User: The target is a TrkA family potassium uptake protein from a Chloroflexota bacterium.

Target sequence: MRVVIAGHDRLGIVMANILSESGHEVLIVEAEGRRLRSFPGHLVARPNVDVLEAQPTLDETMIAMDIRGADMFIAALRTPAENGLAALKAKLTYGVENVVAVVTNEALGKIYERFGIHAVNPYTLALSNLRDALGIDISDIGVLAAEQTIASVQNR

Starting minibinder: MSAIERRLAILRARLRVLVEDAEATGDQQIRDLVPEVRREIRRQERALPRARARRAAGLPPTILE

Predicted complex (target, then binder):
């Protein structure tokens, strides 16, 4: 499987590690070279991992990444508007079958799902783990309010 | 209908959904996505005259067309 990961969000870095360790081809795309330091050096040194320093939302970049040959595109940019545009272009303009977008906002995630983009919210996953460790019912309305609070703090 | 025209139809339909959801929810991240999608629509619109001329001349589409 050939996977493109755009950006350096932590979930994107984790997915790059898991997928490349499993033998998949991984291309990491990030606009600024300093942000590539977020990726472990041993990860980017793997023979099945390549890096492209370019803005992932640009058509020139998507052509350079051979996006039409990608089986999966993971949008992991930290700016939500750029992340949304990258995911929309991968799905709608370039027809990538499996597009995943990292989000911190459930309303935006629901929009992505309607566009055929798989939305993954790492804070929901974190709260599920805390539920298991602490015995808290994650379906509580107060847990949903905490998710909104966490997202607001991170985006400010 | 070219690939650009099909993508424009999809993007325009999705923009309508984004605008409605931005108004209904008041969500700032949805609101911030609207101008990015509008910019993408304009980019596709600027490419459309060339794609139409190429098709009328019997030329194969480029990767963007």
């Amino acid at each position: 499987m050939r996977v493109v990961i755009a950006g350096h969000d932590r979930l994107g870095i984790v997915m790059a590690n898991i997928l490349s360790e499993s033998g998949h081809e991984v291309l990491i795309v990030e606009a600024e070279g300093r942000r590539l330091r977020s990726f472990p050096g041993h990860l980017v040194a793997r023979p099945n991992v390549d890096v492209l320093e370019a803005q992932p939302t640009l058509d020139e970049t998507m052509i350079a990444m051979d996006i039409r040959g990608a089986d999966m595109f993971i949008a992991a940019l930290r700016t939500p508007a750029e992340n949304g545009l990258a995911a929309l272009k991968a799905k709608l303009t370039y027809g990538v079958e499996n597009v995943v977008a990292v989000v911190t906002n459930e309303a935006l995630g629901k929009i992505y799902e309607r566009f055929g983009i798989h939305a993954v919210n790492p804070y929901t996953l974190a709260l599920s783990n805390l539920r298991d460790a602490l015995g808290i019912d994650i379906s509580d309305i107060g847990v949903l309010a905490a998710e909104q609070t966490i997202a607001s703090v991170q985006n400010r | 209908m070219s690939a650009i025209e099909r993508r424009l139809a999809i993007l325009r339909a999705r923009l309508r959904v984004l605008v409605e959801d931005a108004e209904a929810t008041g969500d700032q991240q949805i609101r911030d996505l609207v101008p990015e999608v509008r910019r993408e629509i304009r980019r596709q619109e600027r490419a459309l005259p060339r794609a139409r001329a190429r098709r009328a001349a019997g030329l194969p589409p480029t990767i963007l067309e």

Advisor: All structures and binding effects here are computed predictions, untested by experiment.

User: What happens on mutating the binder's arginine 7 to proline and glutamate 40 to arginine?

Advisor: The pair is predicted to diminish binding. Originally, Arg7 rests against target Leu92 and Thr93, while Glu40 touches target Leu85 and forms a salt bridge with target Lys89. The mutant cannot be placed reliably. Proline may disrupt the first helix and arginine may repel Lys89, but their effects cannot be separated.

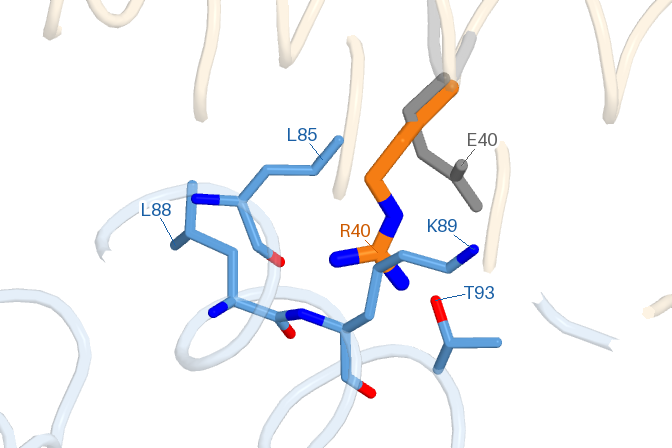
Glutamate 40 to arginine, overlaid on the earlier pose, with the old side chain gray, the new one orange, and target Leu85, Leu88, Lys89 and Thr93 blue. Here and below, any dashes link polar atoms that lie close in one sampled model; the text counts only contacts that most of the models share.

User: What about isoleucine 10 to phenylalanine?

Advisor: By the model, this mutant is less likely to bind than the starting design, which is still the current lead. Ile10, in the first helix, makes a hydrophobic contact with target Leu92. No dependable arrangement emerges with phenylalanine, perhaps because its rigid ring is too bulky here.

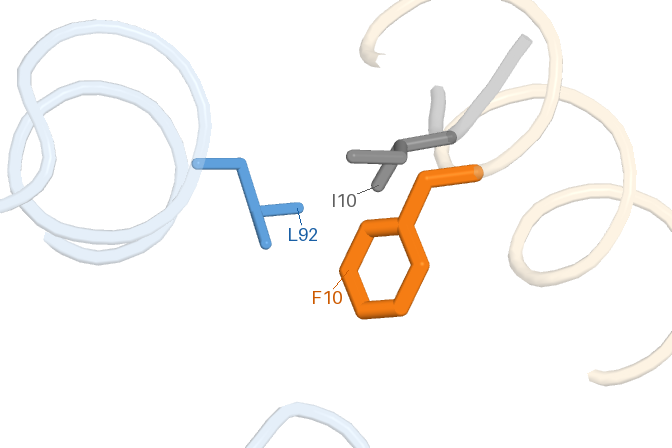
Isoleucine 10 to phenylalanine, beside target Leu92.

User: And glutamate 40 to aspartate?

Advisor: Predicted binding diminishes. Aspartate keeps the negative charge but is one carbon shorter, so it may struggle to reach target Lys89 and Leu85 from the second helix. That is an inference, since the mutant's position on the target is uncertain.

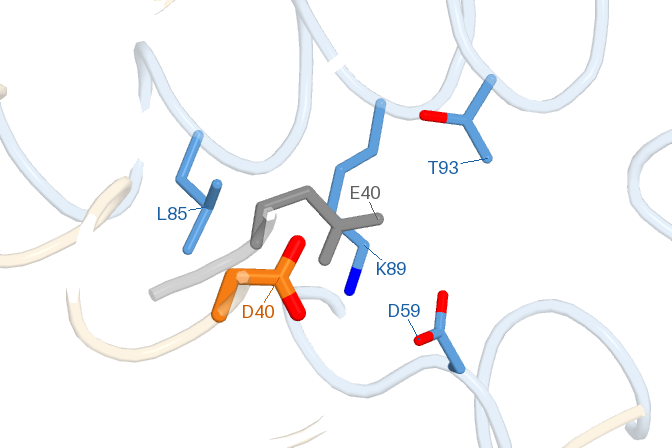
Glutamate 40 to aspartate, with target Asp59, Leu85, Lys89 and Thr93.

User: How do leucine 33 to isoleucine and valine 37 to alanine fare together?

Advisor: They make the design less likely to bind, by the model. In the second helix, Leu33 lies against target Gly84 and Leu88, and Val37 just grazes that same leucine. The new contacts are unclear. Isoleucine branches nearer the backbone and alanine offers less hydrophobic surface, so either could loosen the fit.

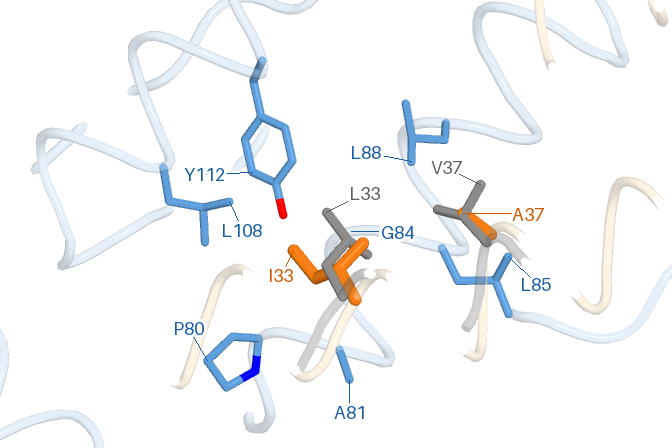
Leucine 33 to isoleucine and valine 37 to alanine, near target Gly84, Leu85 and Leu88.

User: What does arginine 7 to histidine do?

Advisor: It is predicted to diminish binding. Histidine should ease the like-charge encounter between Arg7 and target Arg68, yet the model settles on no convincing complex. The shorter ring may fail to replace arginine's contacts with target Leu92 and Thr93.

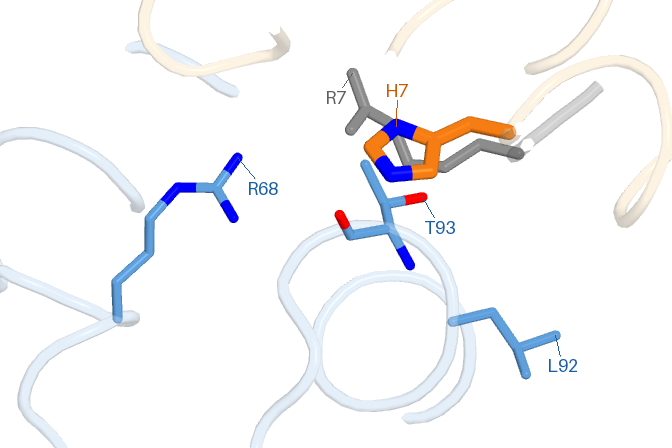
Arginine 7 to histidine, with target Arg68, Leu92 and Thr93.

User: And arginine 14 to isoleucine?

Advisor: This mutant is far more likely to bind, by the model, and becomes the current lead. Arg14, in the first helix, touches only target Phe115, whereas Ile14 nestles among target Leu88, Leu92 and Phe115. A compact nonpolar side chain probably suits this hydrophobic patch because it covers the surface without burying a charge. The gain comes even though binder Glu36 now sits near the similarly charged target Glu82.

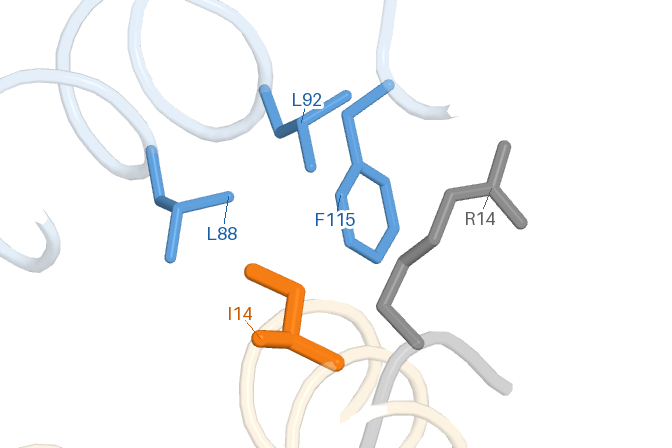
Arginine 14 to isoleucine, among target Leu88, Leu92 and Phe115.

User: What comes of changing glutamate 40 to glutamine?

Advisor: Binding is predicted to diminish relative to the current lead. Gln40 still touches target Leu85, but the salt bridge to target Lys89 becomes a hydrogen bond. Nearby, binder Leu33 picks up Leu85, while binder Glu36 loses touch with target Ala81 and Leu85. Together with the aspartate result, this suggests that position 40 needs both charge and reach.

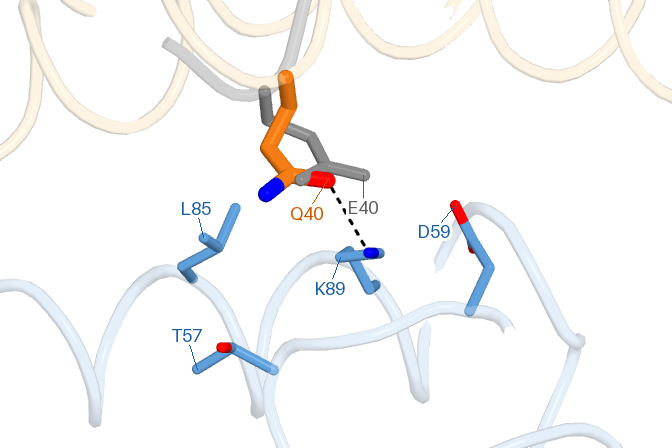
Glutamate 40 to glutamine, with target Thr57, Asp59, Leu85 and Lys89.

User: Suppose alanine 13 to phenylalanine is combined with isoleucine 63 to alanine?

Advisor: The combination is much less likely to bind, by the model. Ala13, in the first helix, has no consistent partner, and the binder's loop residue Ile63 touches the target's own Ile63. One site gains bulk and the other loses it, but without a trustworthy bound structure, contacts cannot explain the drop.

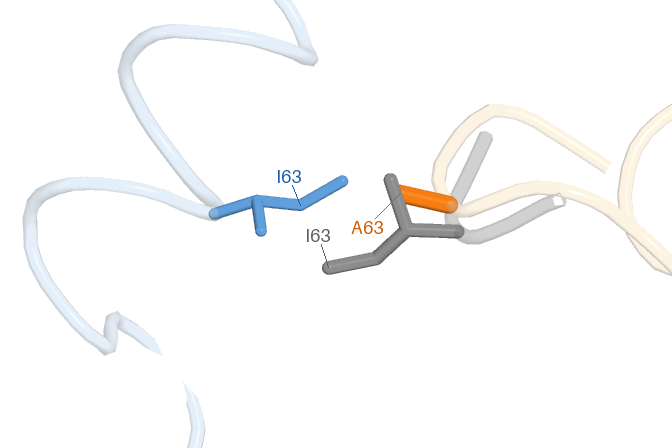
Binder isoleucine 63 to alanine, overlaid on the earlier pose beside target Ile63.

User: What about isoleucine 63 to alanine alone?

Advisor: Predicted binding is essentially unchanged, so the current lead stays. Alanine still touches target Ile63, which suggests that the larger side chain adds little in this binder loop.

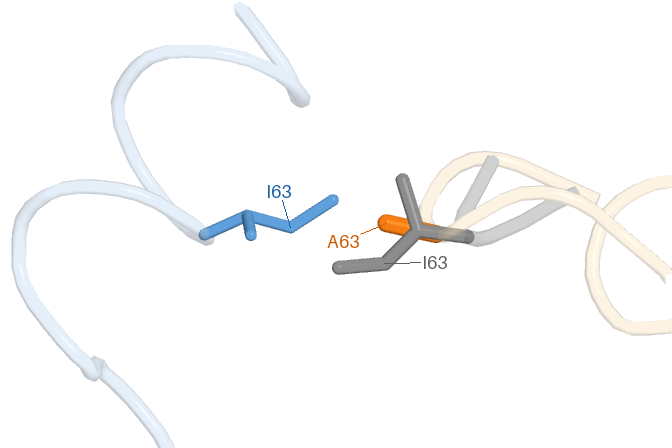
Binder isoleucine 63 to alanine, next to target Ile63.

User: How about leucine 18 to glutamate with aspartate 21 to glutamine?

Advisor: These mutations are predicted to diminish binding sharply. Both original residues sit in the first helix against target Ile111, and Asp21 also forms a salt bridge with target Arg114. The mutant's placement is unresolved. Adding a charge beside a hydrophobic residue could hurt, as could removing the charge that pairs with Arg114.

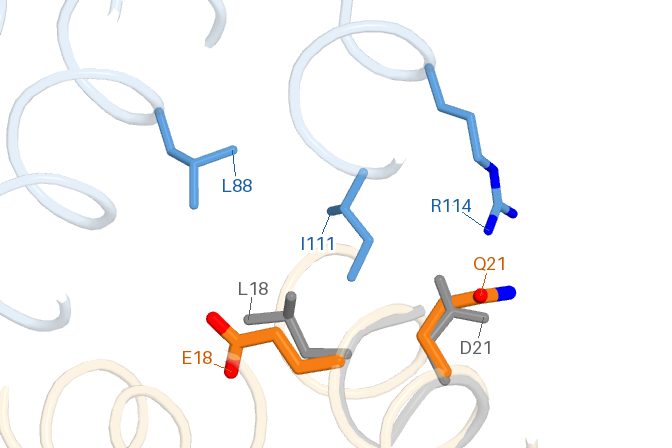
Leucine 18 to glutamate and aspartate 21 to glutamine, overlaid on the earlier pose near target Leu88, Ile111 and Arg114.

User: And isoleucine 30 to leucine with glutamate 40 to glutamine?

Advisor: By the model, binding becomes far less likely. Ile30, in the second helix, fits against target Ala107, Leu108 and Ile111, while Glu40 pairs with target Lys89. No reliable complex is found for the mutant. Glutamine alone carries a milder penalty, so leucine's different branching probably adds to the loss, though it is not tested separately.

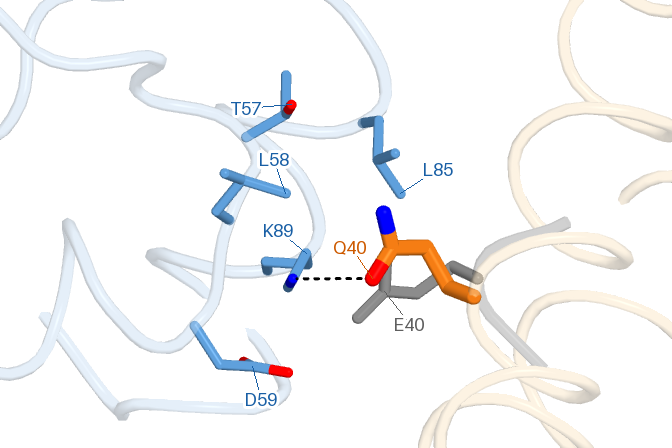
Glutamate 40 to glutamine, near target Leu58, Asp59, Leu85 and Lys89.

User: What does aspartate 21 to glutamate do?

Advisor: It is predicted to boost binding, and Glu21 joins Ile14 in the current lead. Like aspartate, glutamate touches target Ile111 and forms a salt bridge with target Arg114, so the contacts alone do not explain the gain. Its extra carbon may let the charges meet with less strain.

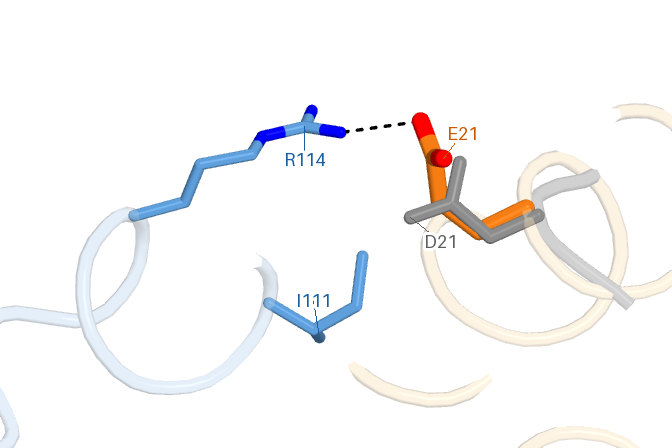
Aspartate 21 to glutamate, with target Ile111 and Arg114.

User: What follows from glutamate 21 to valine plus aspartate 27 to serine?

Advisor: This mutant is much less likely to bind, by the model. In the current lead, Glu21 pairs with target Arg114, while the loop residue Asp27 hydrogen-bonds to target Asn105 and touches target Ala107. Valine cannot form a salt bridge, and serine may be too short for the hydrogen bond. The new contacts are uncertain, and neither mutation can be singled out.

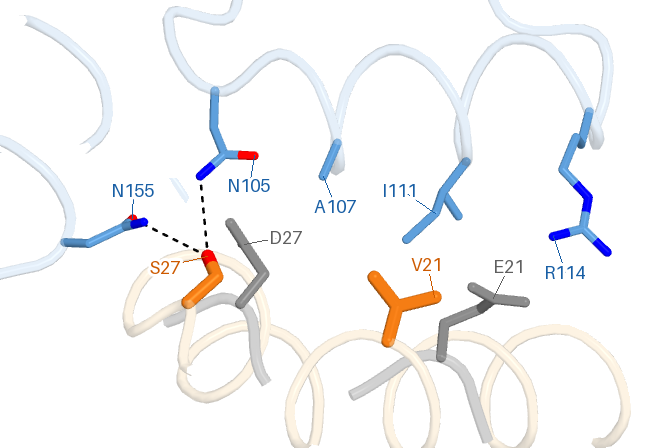
Glutamate 21 to valine and aspartate 27 to serine, with target Asn105, Ala107, Ile111 and Arg114.

User: And alanine 13 to phenylalanine by itself?

Advisor: It leaves predicted binding about the same and is not kept. Unlike alanine, Phe13 reaches target Phe115, but binder Ile14 loses its contact with that ring, so one interaction may simply replace another. Neither this mutation nor isoleucine 63 to alanine is costly alone, although their earlier pairing, before Glu21 enters, fares badly.

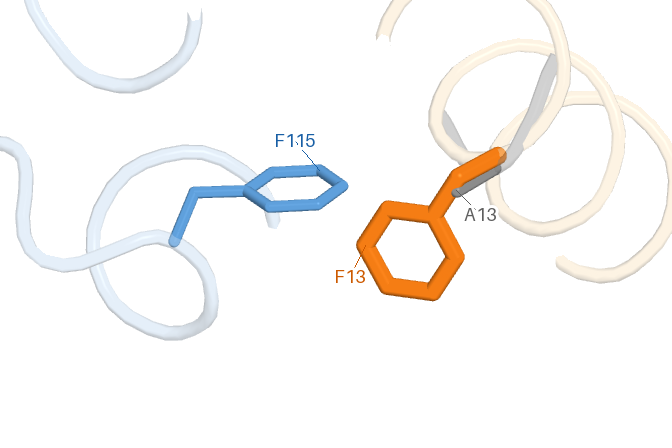
Alanine 13 to phenylalanine, beside target Phe115.

User: How does arginine 43 to lysine fare?

Advisor: The model predicts greatly diminished binding. From the second helix, Arg43 forms salt bridges with target Asp59 and Glu60, whereas lysine keeps only Asp59. The bridges from binder Arg7 to target Asp59 and from binder Glu21 to target Arg114 also disappear, despite new contacts elsewhere. Arginine's broad charged group may span the neighboring acids and steady the whole binder in a way lysine cannot.

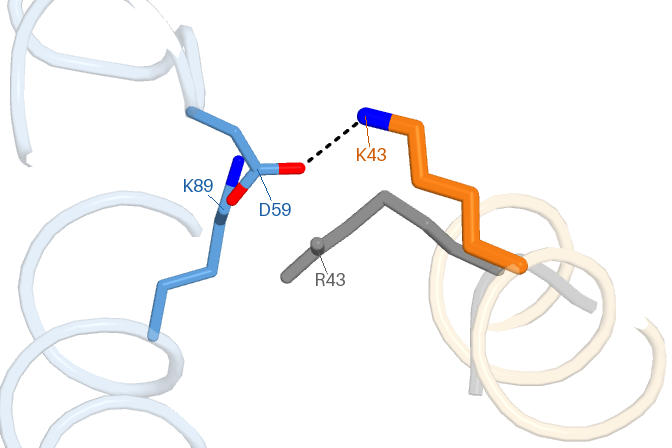
Arginine 43 to lysine near target Asp59 and Lys89, with the old binder overlaid on the new pose.

User: What about isoleucine 10 to leucine?

Advisor: The mutant is less likely to bind, by the model. Leu10 still meets target Leu92, but binder Ile14 no longer does. Binder Arg7 also gives up its salt bridge with target Asp59 and lies near the positive target Arg68. Given the phenylalanine result too, isoleucine's particular shape seems to matter, possibly by keeping its neighbors in place.

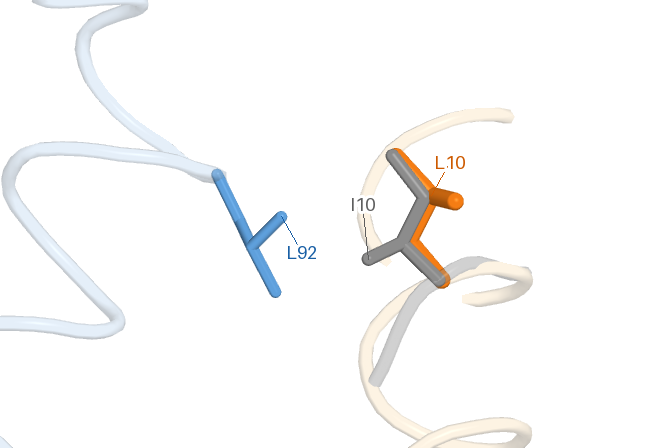
Isoleucine 10 to leucine beside target Leu92, with the old binder overlaid on the new pose.

User: And glutamine 29 to threonine with isoleucine 63 to tyrosine?

Advisor: Together they are predicted to diminish binding steeply. Gln29, early in the second helix, touches target Pro80 and Asn105 and hydrogen-bonds to target Thr104. The shorter threonine retains only Pro80. Tyr63 keeps the contact with target Ile63, adds target Tyr94 and makes a backbone hydrogen bond with target Arg68. The losses at position 29 may outweigh these additions, but neither mutation is tested alone.

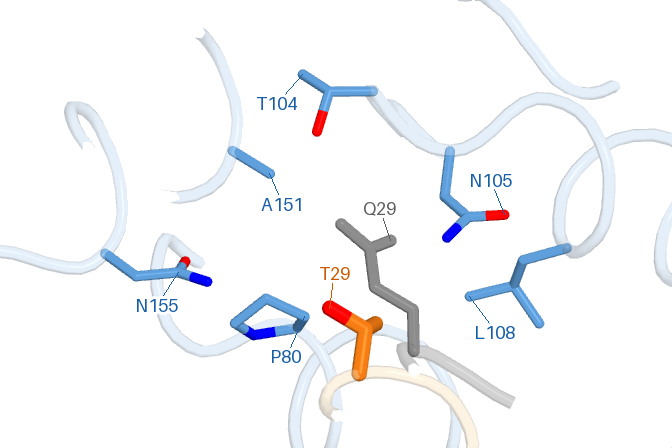
Glutamine 29 to threonine, near target Pro80, Thr104 and Asn105.

User: What happens with glutamate 40 to lysine?

Advisor: Binding is far less likely, by the model, and no well-defined complex emerges. The mutation puts a positive charge where Glu40 pairs with target Lys89, probably turning attraction into repulsion. Target Asp59 is close by, but apparently offers too little compensation.

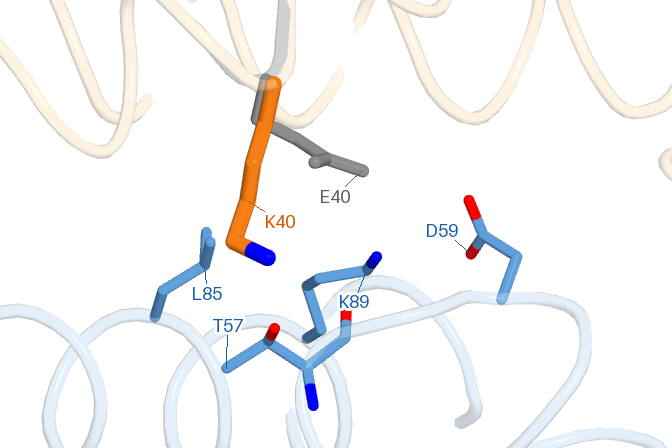
Glutamate 40 to lysine, overlaid on the earlier pose with target Thr57, Asp59, Leu85 and Lys89.

User: How about proline 35 to glutamate with isoleucine 63 to alanine?

Advisor: The pair is predicted to boost binding, and both mutations enter the current lead. Position 35 has no lasting target contact before or after, and Ala63 still touches target Ile63. Binder Gln29 gains a hydrogen bond to target Asn105 and binder Leu33 gains contact with target Leu88, while binder Asp27 loses target Ala107. Replacing proline may make the second helix more regular. The neutral result for Ala63 alone points toward Glu35, though that comparison comes from an earlier lead.

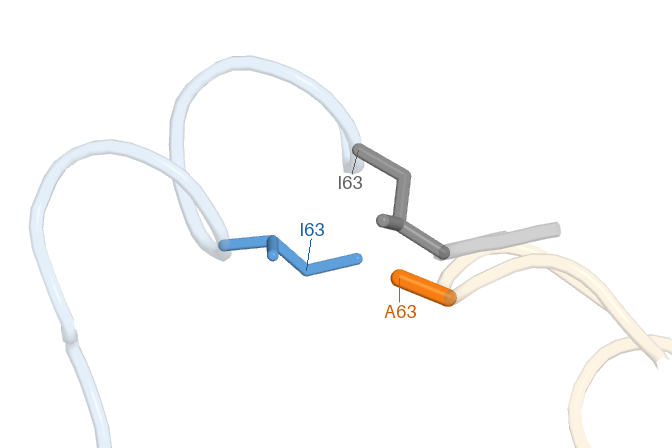
Binder isoleucine 63 to alanine, with target Ile63.

User: Which design comes out best overall?

Advisor: That last mutant does, and by the model it is far more likely to bind than the starting design. It carries arginine 14 to isoleucine, aspartate 21 to glutamate, proline 35 to glutamate and isoleucine 63 to alanine.

Final sequence: MSAIERRLAILRAILRVLVEEAEATGDQQIRDLVEEVRREIRRQERALPRARARRAAGLPPTALE

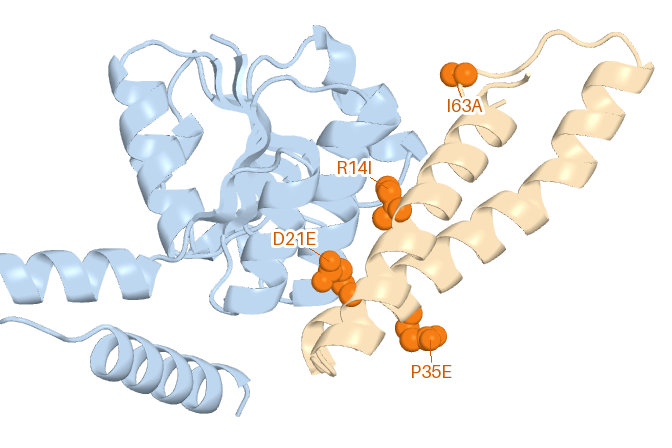
The whole final complex, with the target pale blue, the binder pale orange and the side chains that differ from the start as orange spheres.

User: What does this target want from a binder?

Advisor: The predictions favor a closely fitted hydrophobic center. Isoleucine at binder position 14 covers target Leu88, Leu92 and Phe115, with binder Ile10 alongside. From the second helix, Ile30 meets target Ala107, Leu108 and Ile111, and Leu33 lies over target Gly84 and Leu88.

Around that center, they favor polar side chains with suitable charge and reach: glutamate at 21 for target Arg114, glutamate at 40 for target Lys89, and arginine at 43 for target Asp59 and Glu60. Binder Arg7 also pairs with Asp59, while binder Asp27 and Gln29 hydrogen-bond to target Asn105. Binder position 63 can be small, and position 35 appears better without proline.

The changes to avoid, by the model, are putting arginine into the hydrophobic patch at 14 and shortening, neutralizing or reversing the charge of Glu40. Even conservative swaps deserve caution, since leucine at 10 and lysine at 43 are both predicted to diminish binding.